Target, a phage protein from Bacillales: MNEQILDWITRFQRDKDIEALAHLKKYCFRMIEPLIVEFTCKHGKEAGELLRLKWDKRFYFIFTKYQVNVGLSLDTFVHNTYRFYFMQELKKAGY

Starting minibinder: NIDIKSASEAYRILNKIEKKVSSKESYKIIEDIYDQVLSKGSSSSTYKQKILILEIFLDLYKMQ

Co-folded model of the target and the binder:
Amino acid sequence: MNEQILDWITRFQRDKDIEALAHLKKYCFRMIEPLIVEFTCKHGKEAGELLRLKWDKRFYFIFTKYQVNVGLSLDTFVHNTYRFYFMQELKKAGY
Amino acid sequence: NIDIKSASEAYRILNKIEKKVSSKESYKIIEDIYDQVLSKGSSSSTYKQKILILEIFLDLYKMQ
């Protein structure tokens, strides 16, 4: 993991540093957007528009849970948690 | 052994059937999977990763 990314995670988790969280959002969206595209292809344009509105709503909470020391890569963590979160939101919306 | 991807796929399957069952029943199914993984007990990183992800799933479900 990039030392800058690790620094942002540490600052957010220790201090709830909002600037660090904003940097993490920018970085992680490169992994989140492909999931939105995947669900758009599967469920249609309106589903994708919903997820573009919703992805930010749980980012804070999800990142309070990431644990660097368990050997789970950030990419795998974000992918699995966001896939699950998006499936919940889509099911709630009727998809 | 359930890997991280398998836990996500298990919930994806359960989420498809949620329309046919109550939210309480869906939560219970995820909780049962969590309890099965927890009962094996391990110091391995793979075990800890599965527990982390399943606990997040339960929390996200509760936040609905």

All structures and outcomes here are computed predictions, and none has been confirmed by experiment.

What does Y11M+I30L do to the starting binder? Y11, in helix 1, has no steady contact with the target, while I30, in helix 2, rests against the target's F84.

Result: The pair is predicted to be damaging, and the start remains the running best. No reliable binding pose emerges. Leucine may fit F84 less well than isoleucine, but either substitution could be responsible.

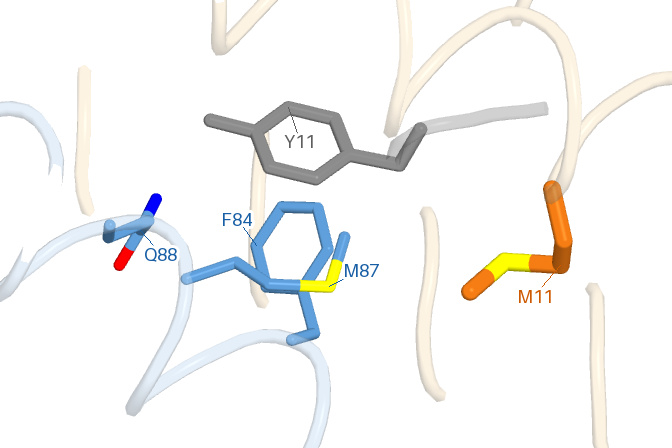
Y11M is overlaid on the earlier pose near target F84, M87 and Q88, with the old side chain gray, the new one orange and target residues blue. Only one of the repeated predictions is pictured each time, with dashes for its possible hydrogen bonds; the text follows the consensus of the predictions, so the two can differ.

How does I4Q+I17D fare? The binder's I4 lies in a loop without lasting target contact, and I17, in helix 1, grazes the target's K91.

Result: This change is also predicted to be damaging, and the binder's placement becomes uncertain. Replacing two hydrophobic side chains with polar ones may weaken the binder's own fold, especially as aspartate suits helices poorly.

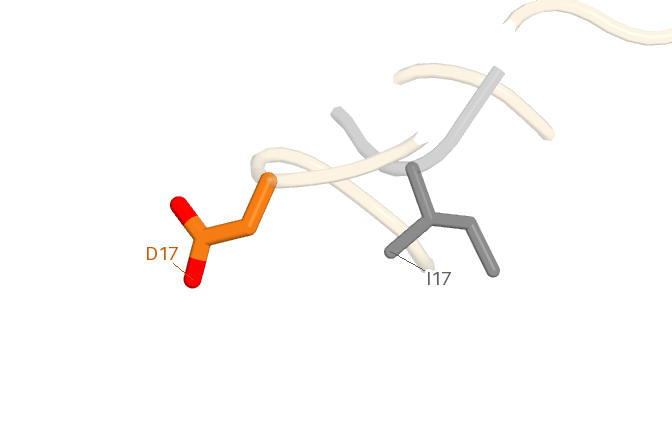
I17D is overlaid on the earlier pose, with no target residue near enough to draw.

What follows from N15A alone, at a helix 1 position that makes no consistent contact with the target?

Result: The substitution is predicted to be severely damaging, leaving no dependable pose. Alanine normally sits well in a helix, and the contacts do not explain the loss.

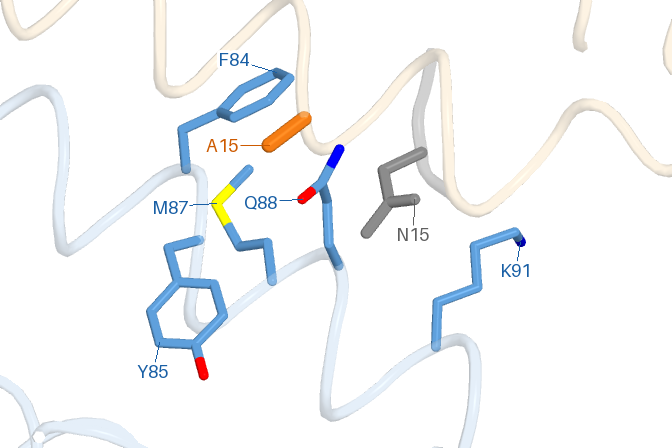
N15A is overlaid on the earlier pose beside target F84, Y85, M87, Q88 and K91.

What is the effect of Y11A+Y61F? The binder's Y11 has no steady target partner, and Y61, in helix 3, only brushes the target's Q88.

Result: The pair is predicted to be tolerated, about level with the running best, and is not carried forward. The pose shifts, and F61, lacking tyrosine's hydroxyl, lies against target F84 and Q88, while A11 stays unengaged. Binder I29, I33 and L60 gain contacts with target M87, N80 and Y85, respectively, so added contacts need not mean a better design.

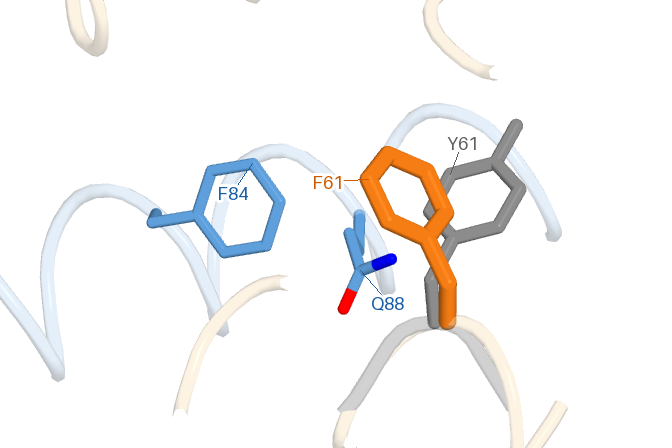
Y61F is shown with target F84 and Q88.

What happens with L60V? The binder's L60, in helix 3, nestles against the target's R58, F61 and F84.

Result: Valine is predicted to be highly damaging, and the binder cannot be placed with confidence. Being shorter and branched close to the backbone, it probably fills this largely aromatic patch less well and gives the helix less support.

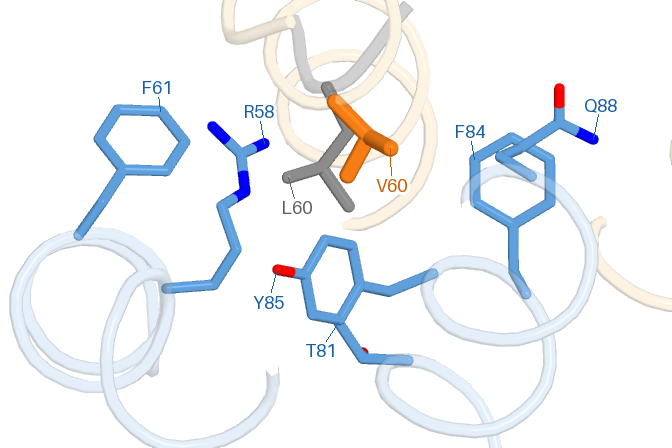
L60V is shown among target R58, F61, T81, F84, Y85 and Q88.

How does Y11M+I56Q compare with the running best? Binder Y11 lacks a regular contact, whereas I56, in helix 3, presses on the target's K65, F77 and T81.

Result: The combination is predicted to be severely damaging, with no trustworthy pose. A long, polar glutamine may be hard to bury beside F77, although its effect cannot be separated from that of Y11M.

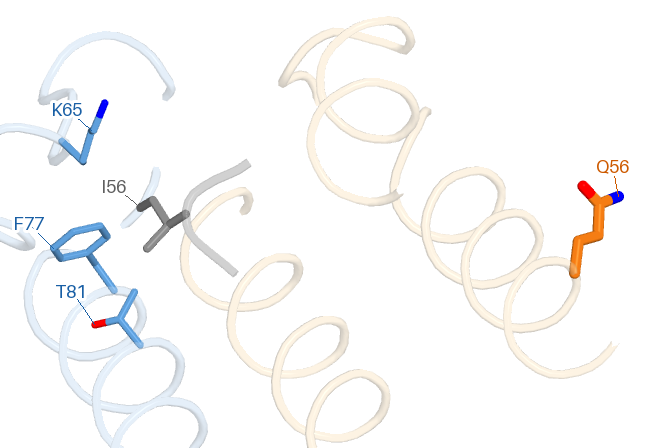
I56Q is overlaid on the earlier pose with target K65, F77 and T81.

What comes of N15D+K19E, both in helix 1? N15 has no stable target contact, and K19 lightly touches the target's K91.

Result: Together they are predicted to be very damaging, and the pose is unresolved. Added negative charge might seem suited to a nearby lysine, so the contacts offer little explanation. The outcome of N15A suggests that losing the asparagine could itself matter.

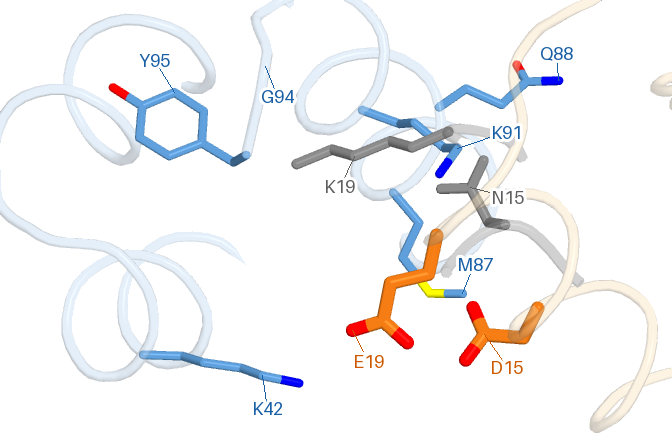
N15D+K19E is overlaid on the earlier pose near target K42, M87, Q88, K91, G94 and Y95.

How does the binder respond to I4H+K5E? Both residues belong to its opening loop, and neither touches the target consistently.

Result: This pair is predicted to be highly damaging and yields no reliable pose. With no direct contact at stake, the cause is unclear, though an effect on the binder's fold or charge balance is possible.

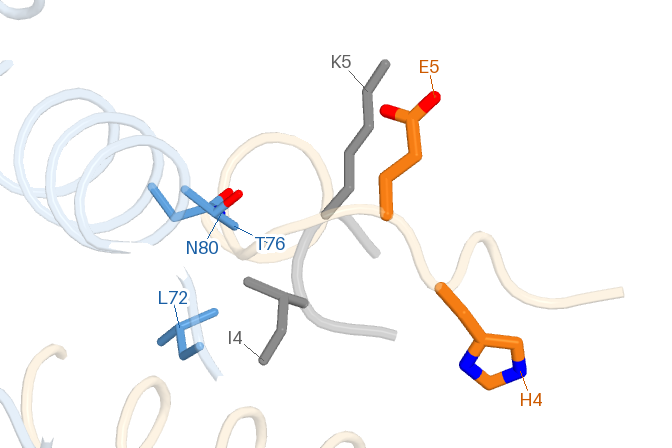
I4H+K5E is overlaid on the earlier pose beside target L72, T76 and N80.

What does F57Y+L60Q do in helix 3? Both original residues lean on the target's F84, and L60 also meets its R58 and F61.

Result: The change is predicted to be severely damaging, and the arrangement of the complex is left in doubt. Both substitutions bring polar groups into hydrophobic packing, probably at a cost. L60V points to position 60 as sensitive, but F57Y may contribute too.

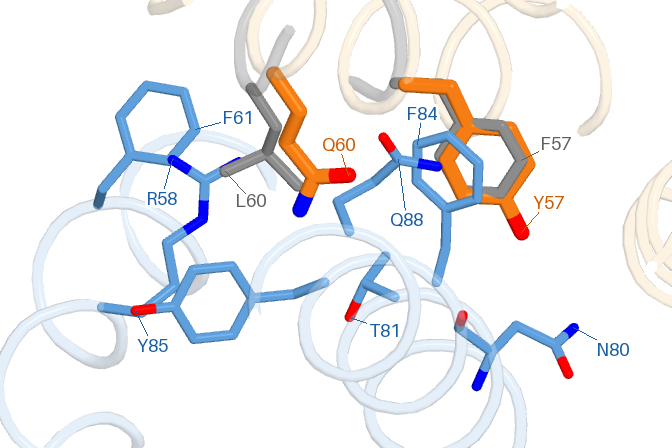
F57Y+L60Q is shown with target R58, F61, N80, T81, F84, Y85 and Q88.

What is the outcome of K48I, which replaces a helix 3 lysine lying against the target's V70?

Result: Isoleucine is predicted to be very damaging, with no well-defined pose. Although V70 is hydrophobic, this spot may need a flexible side chain that can lie along it while keeping a charged tip in water.

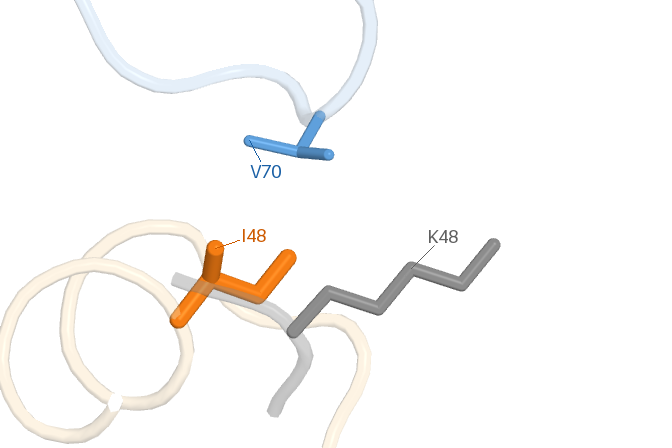
K48I is shown next to target V70.

How does E55D+I56T fare in helix 3? E55 has no persistent target contact, and I56 sits against the target's K65, F77 and T81.

Result: The pair is predicted to be advantageous, and this design becomes the running best. D55 forms a salt bridge with target K65, and T56 keeps isoleucine's partners. Binder F57 adds contacts with target N80 and T81, and binder L60 with target I62. The shorter acid may position its charge better, while threonine, unlike glutamine, preserves isoleucine's branching near the backbone. Neither substitution can be credited alone.

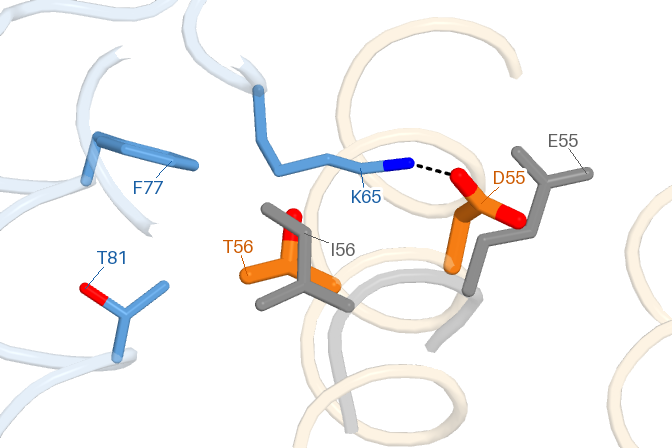
E55D+I56T is shown with target K65, F77 and T81.

What happens when V37E is added to this running best? V37, in helix 2, makes no steady contact with the target.

Result: The substitution is predicted to be strongly advantageous and is carried forward with E55D+I56T. E37 has no steady target contact either, but the pose shifts, and helix 1 residues Y11, N15 and E18 now meet target N80, M87 and F84, respectively. Binder Q49, T56 and F57 lose their respective packing against target G71, T81 and N80. The benefit seems indirect, perhaps arising from how the helices settle together.

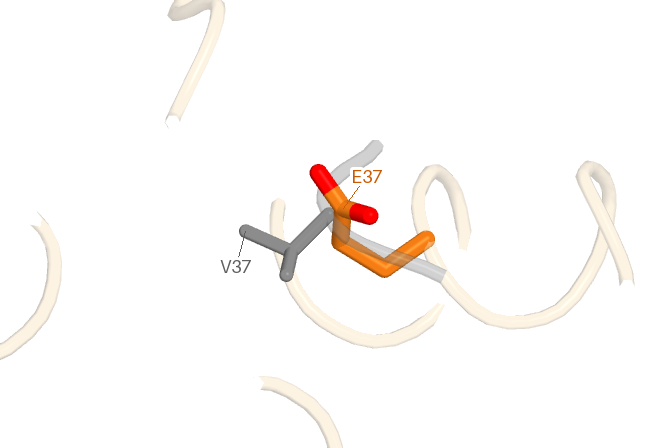
V37E is shown with no target residue close enough to draw.

What does K19E+Q49H do to the new running best? Binder K19 touches target M87, near the like charge of target K42. Q49, in helix 3, hydrogen bonds to the target backbone at V70 and G71 and rests on V70 and L72.

Result: The pair is predicted to be severely damaging. E19 only grazes target K91, while H49 still lies on the same loop, bonding to the backbone of V70 and L72. Binder L14 and I17 gain contacts, but Y11, N15 and E18 lose their newly acquired ones. This rearrangement may outweigh any relief of charge repulsion.

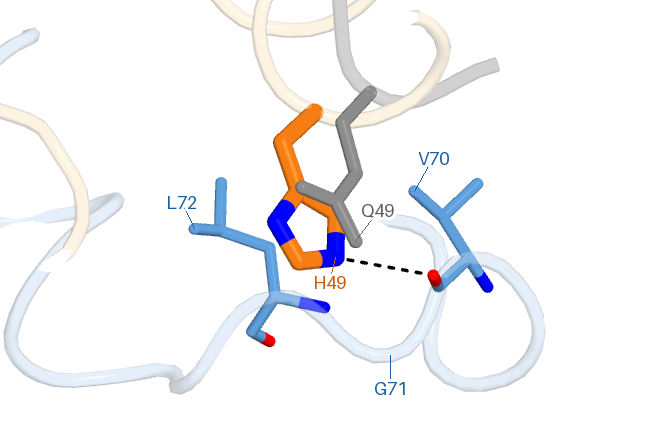
Q49H is shown with target V70, G71 and L72.

What is the effect of L60I+Q64E? Binder L60 now contacts target R58, F61 and Y85, and the terminal Q64 touches and hydrogen bonds to target K92.

Result: These substitutions are predicted to be highly damaging. E64 forms salt bridges with target R58 and K92 but approaches the negative E89. I60 keeps Y85 and trades R58 and F61 for target I62 and F84, while binder Y11, N15 and E18 lose contacts. Altered branching at position 60, repulsion at position 64 or both may be to blame.

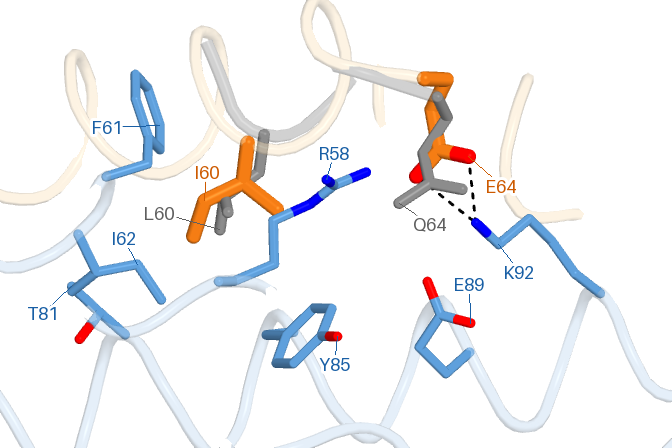
L60I+Q64E is shown among target R58, F61, I62, T81, Y85, E89 and K92.

How does A7F+E18N fare in helix 1? A7 just reaches the target's L72. E18 lies against target F84 and M87 and holds K91 through a salt bridge and a backbone hydrogen bond.

Result: The combination is predicted to be very damaging. F7 settles on target L72 and T76, but N18 retains only a glancing contact with M87, and binder Y11, K19 and L60 each lose packing. Neutral asparagine cannot make the salt bridge, and the bulky phenylalanine may also displace helix 1.

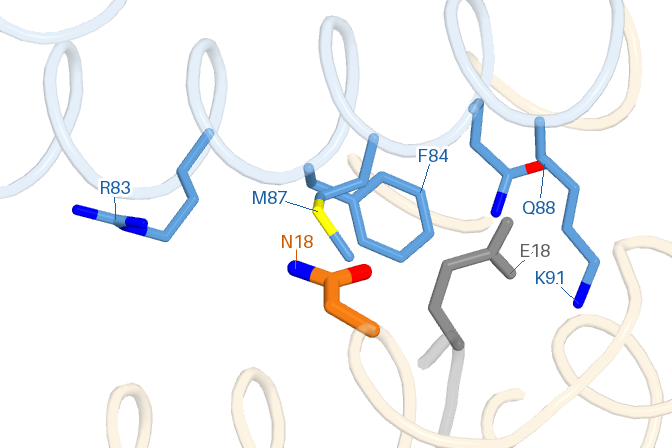
E18N is shown near target R83, F84, M87, Q88 and K91.

What follows from L52S+Y61N in helix 3? L52 fits against the target's Q67 and F77, and Y61 against its F84.

Result: The change is predicted to be severely damaging, and no credible pose remains. Small polar side chains probably cannot cover the target's aromatic rings as leucine and tyrosine do, though the share of each is unknown.

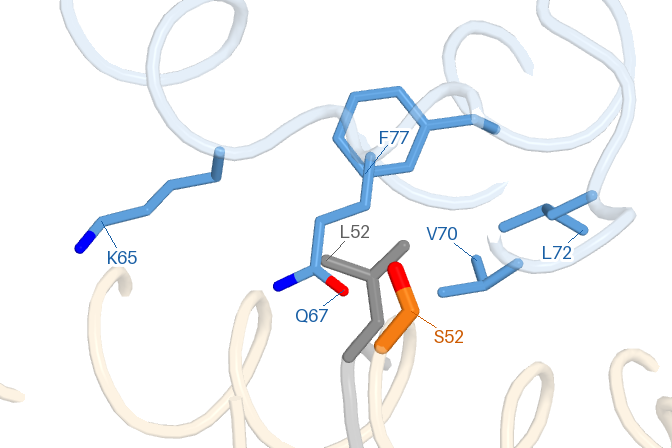
L52S is shown with target K65, Q67, V70, L72 and F77.

How does E18M+K48F compare with the running best? Binder E18 engages target F84, M87 and K91, and binder K48 lies along target V70.

Result: The pair is predicted to be highly damaging. The pose shifts, M18 has no steady contact, and F48 merely skims V70. Binder Y11 and I30 lose packing, and binder V21 loses its backbone hydrogen bond to K91. Removing the salt bridge plausibly loosens helix 1, while K48I suggests that a hydrophobic residue at position 48 carries its own cost.

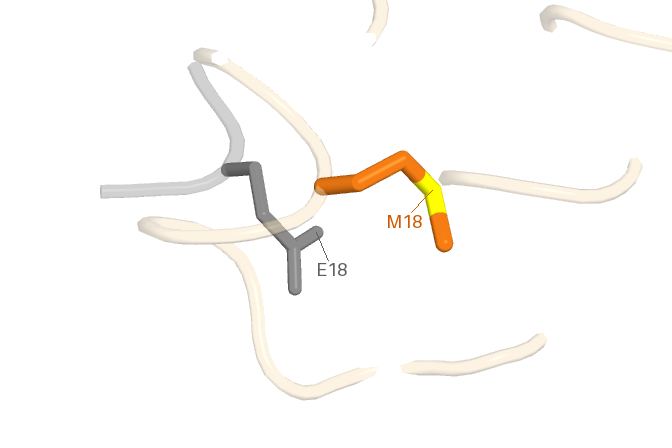
E18M is shown with the old binder overlaid on the new pose and no target residue near enough to draw.

The best design overall carries V37E+E55D+I56T, a set predicted to be strongly advantageous relative to the start: NIDIKSASEAYRILNKIEKKVSSKESYKIIEDIYDQELSKGSSSSTYKQKILILDTFLDLYKMQ

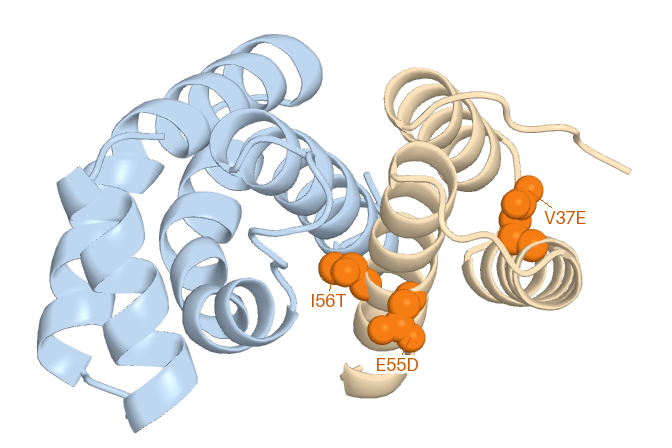
The whole final complex is shown with the target pale blue, the binder pale orange and the side chains that differ from the start as orange spheres.

Against this target, the predictions favor a binder whose helix 3 covers the aromatic surface of target F61, F77, F84 and Y85. That means leucines at binder positions 52 and 60, aromatic rings at 57 and 61, methionine at 63 and a compact, branched residue at 56. Polar side chains border this patch: binder D55 and D59 pair with target K65, binder K48 and Q49 meet the target loop around V70, and binder Q64 hydrogen bonds to target K92. The favored pose, which accompanies glutamate at position 37, also engages helix 1, with Y11 on target N80, N15 on target M87 and an acidic E18 paired with target K91.

The predictions disfavor valine at binder position 60, alanine at 15 and isoleucine at 48. With less certainty, because the substitutions come in pairs, they also argue against a small polar residue at 52, a long polar one at 56, removing the charge at 18 and disturbing the opening loop.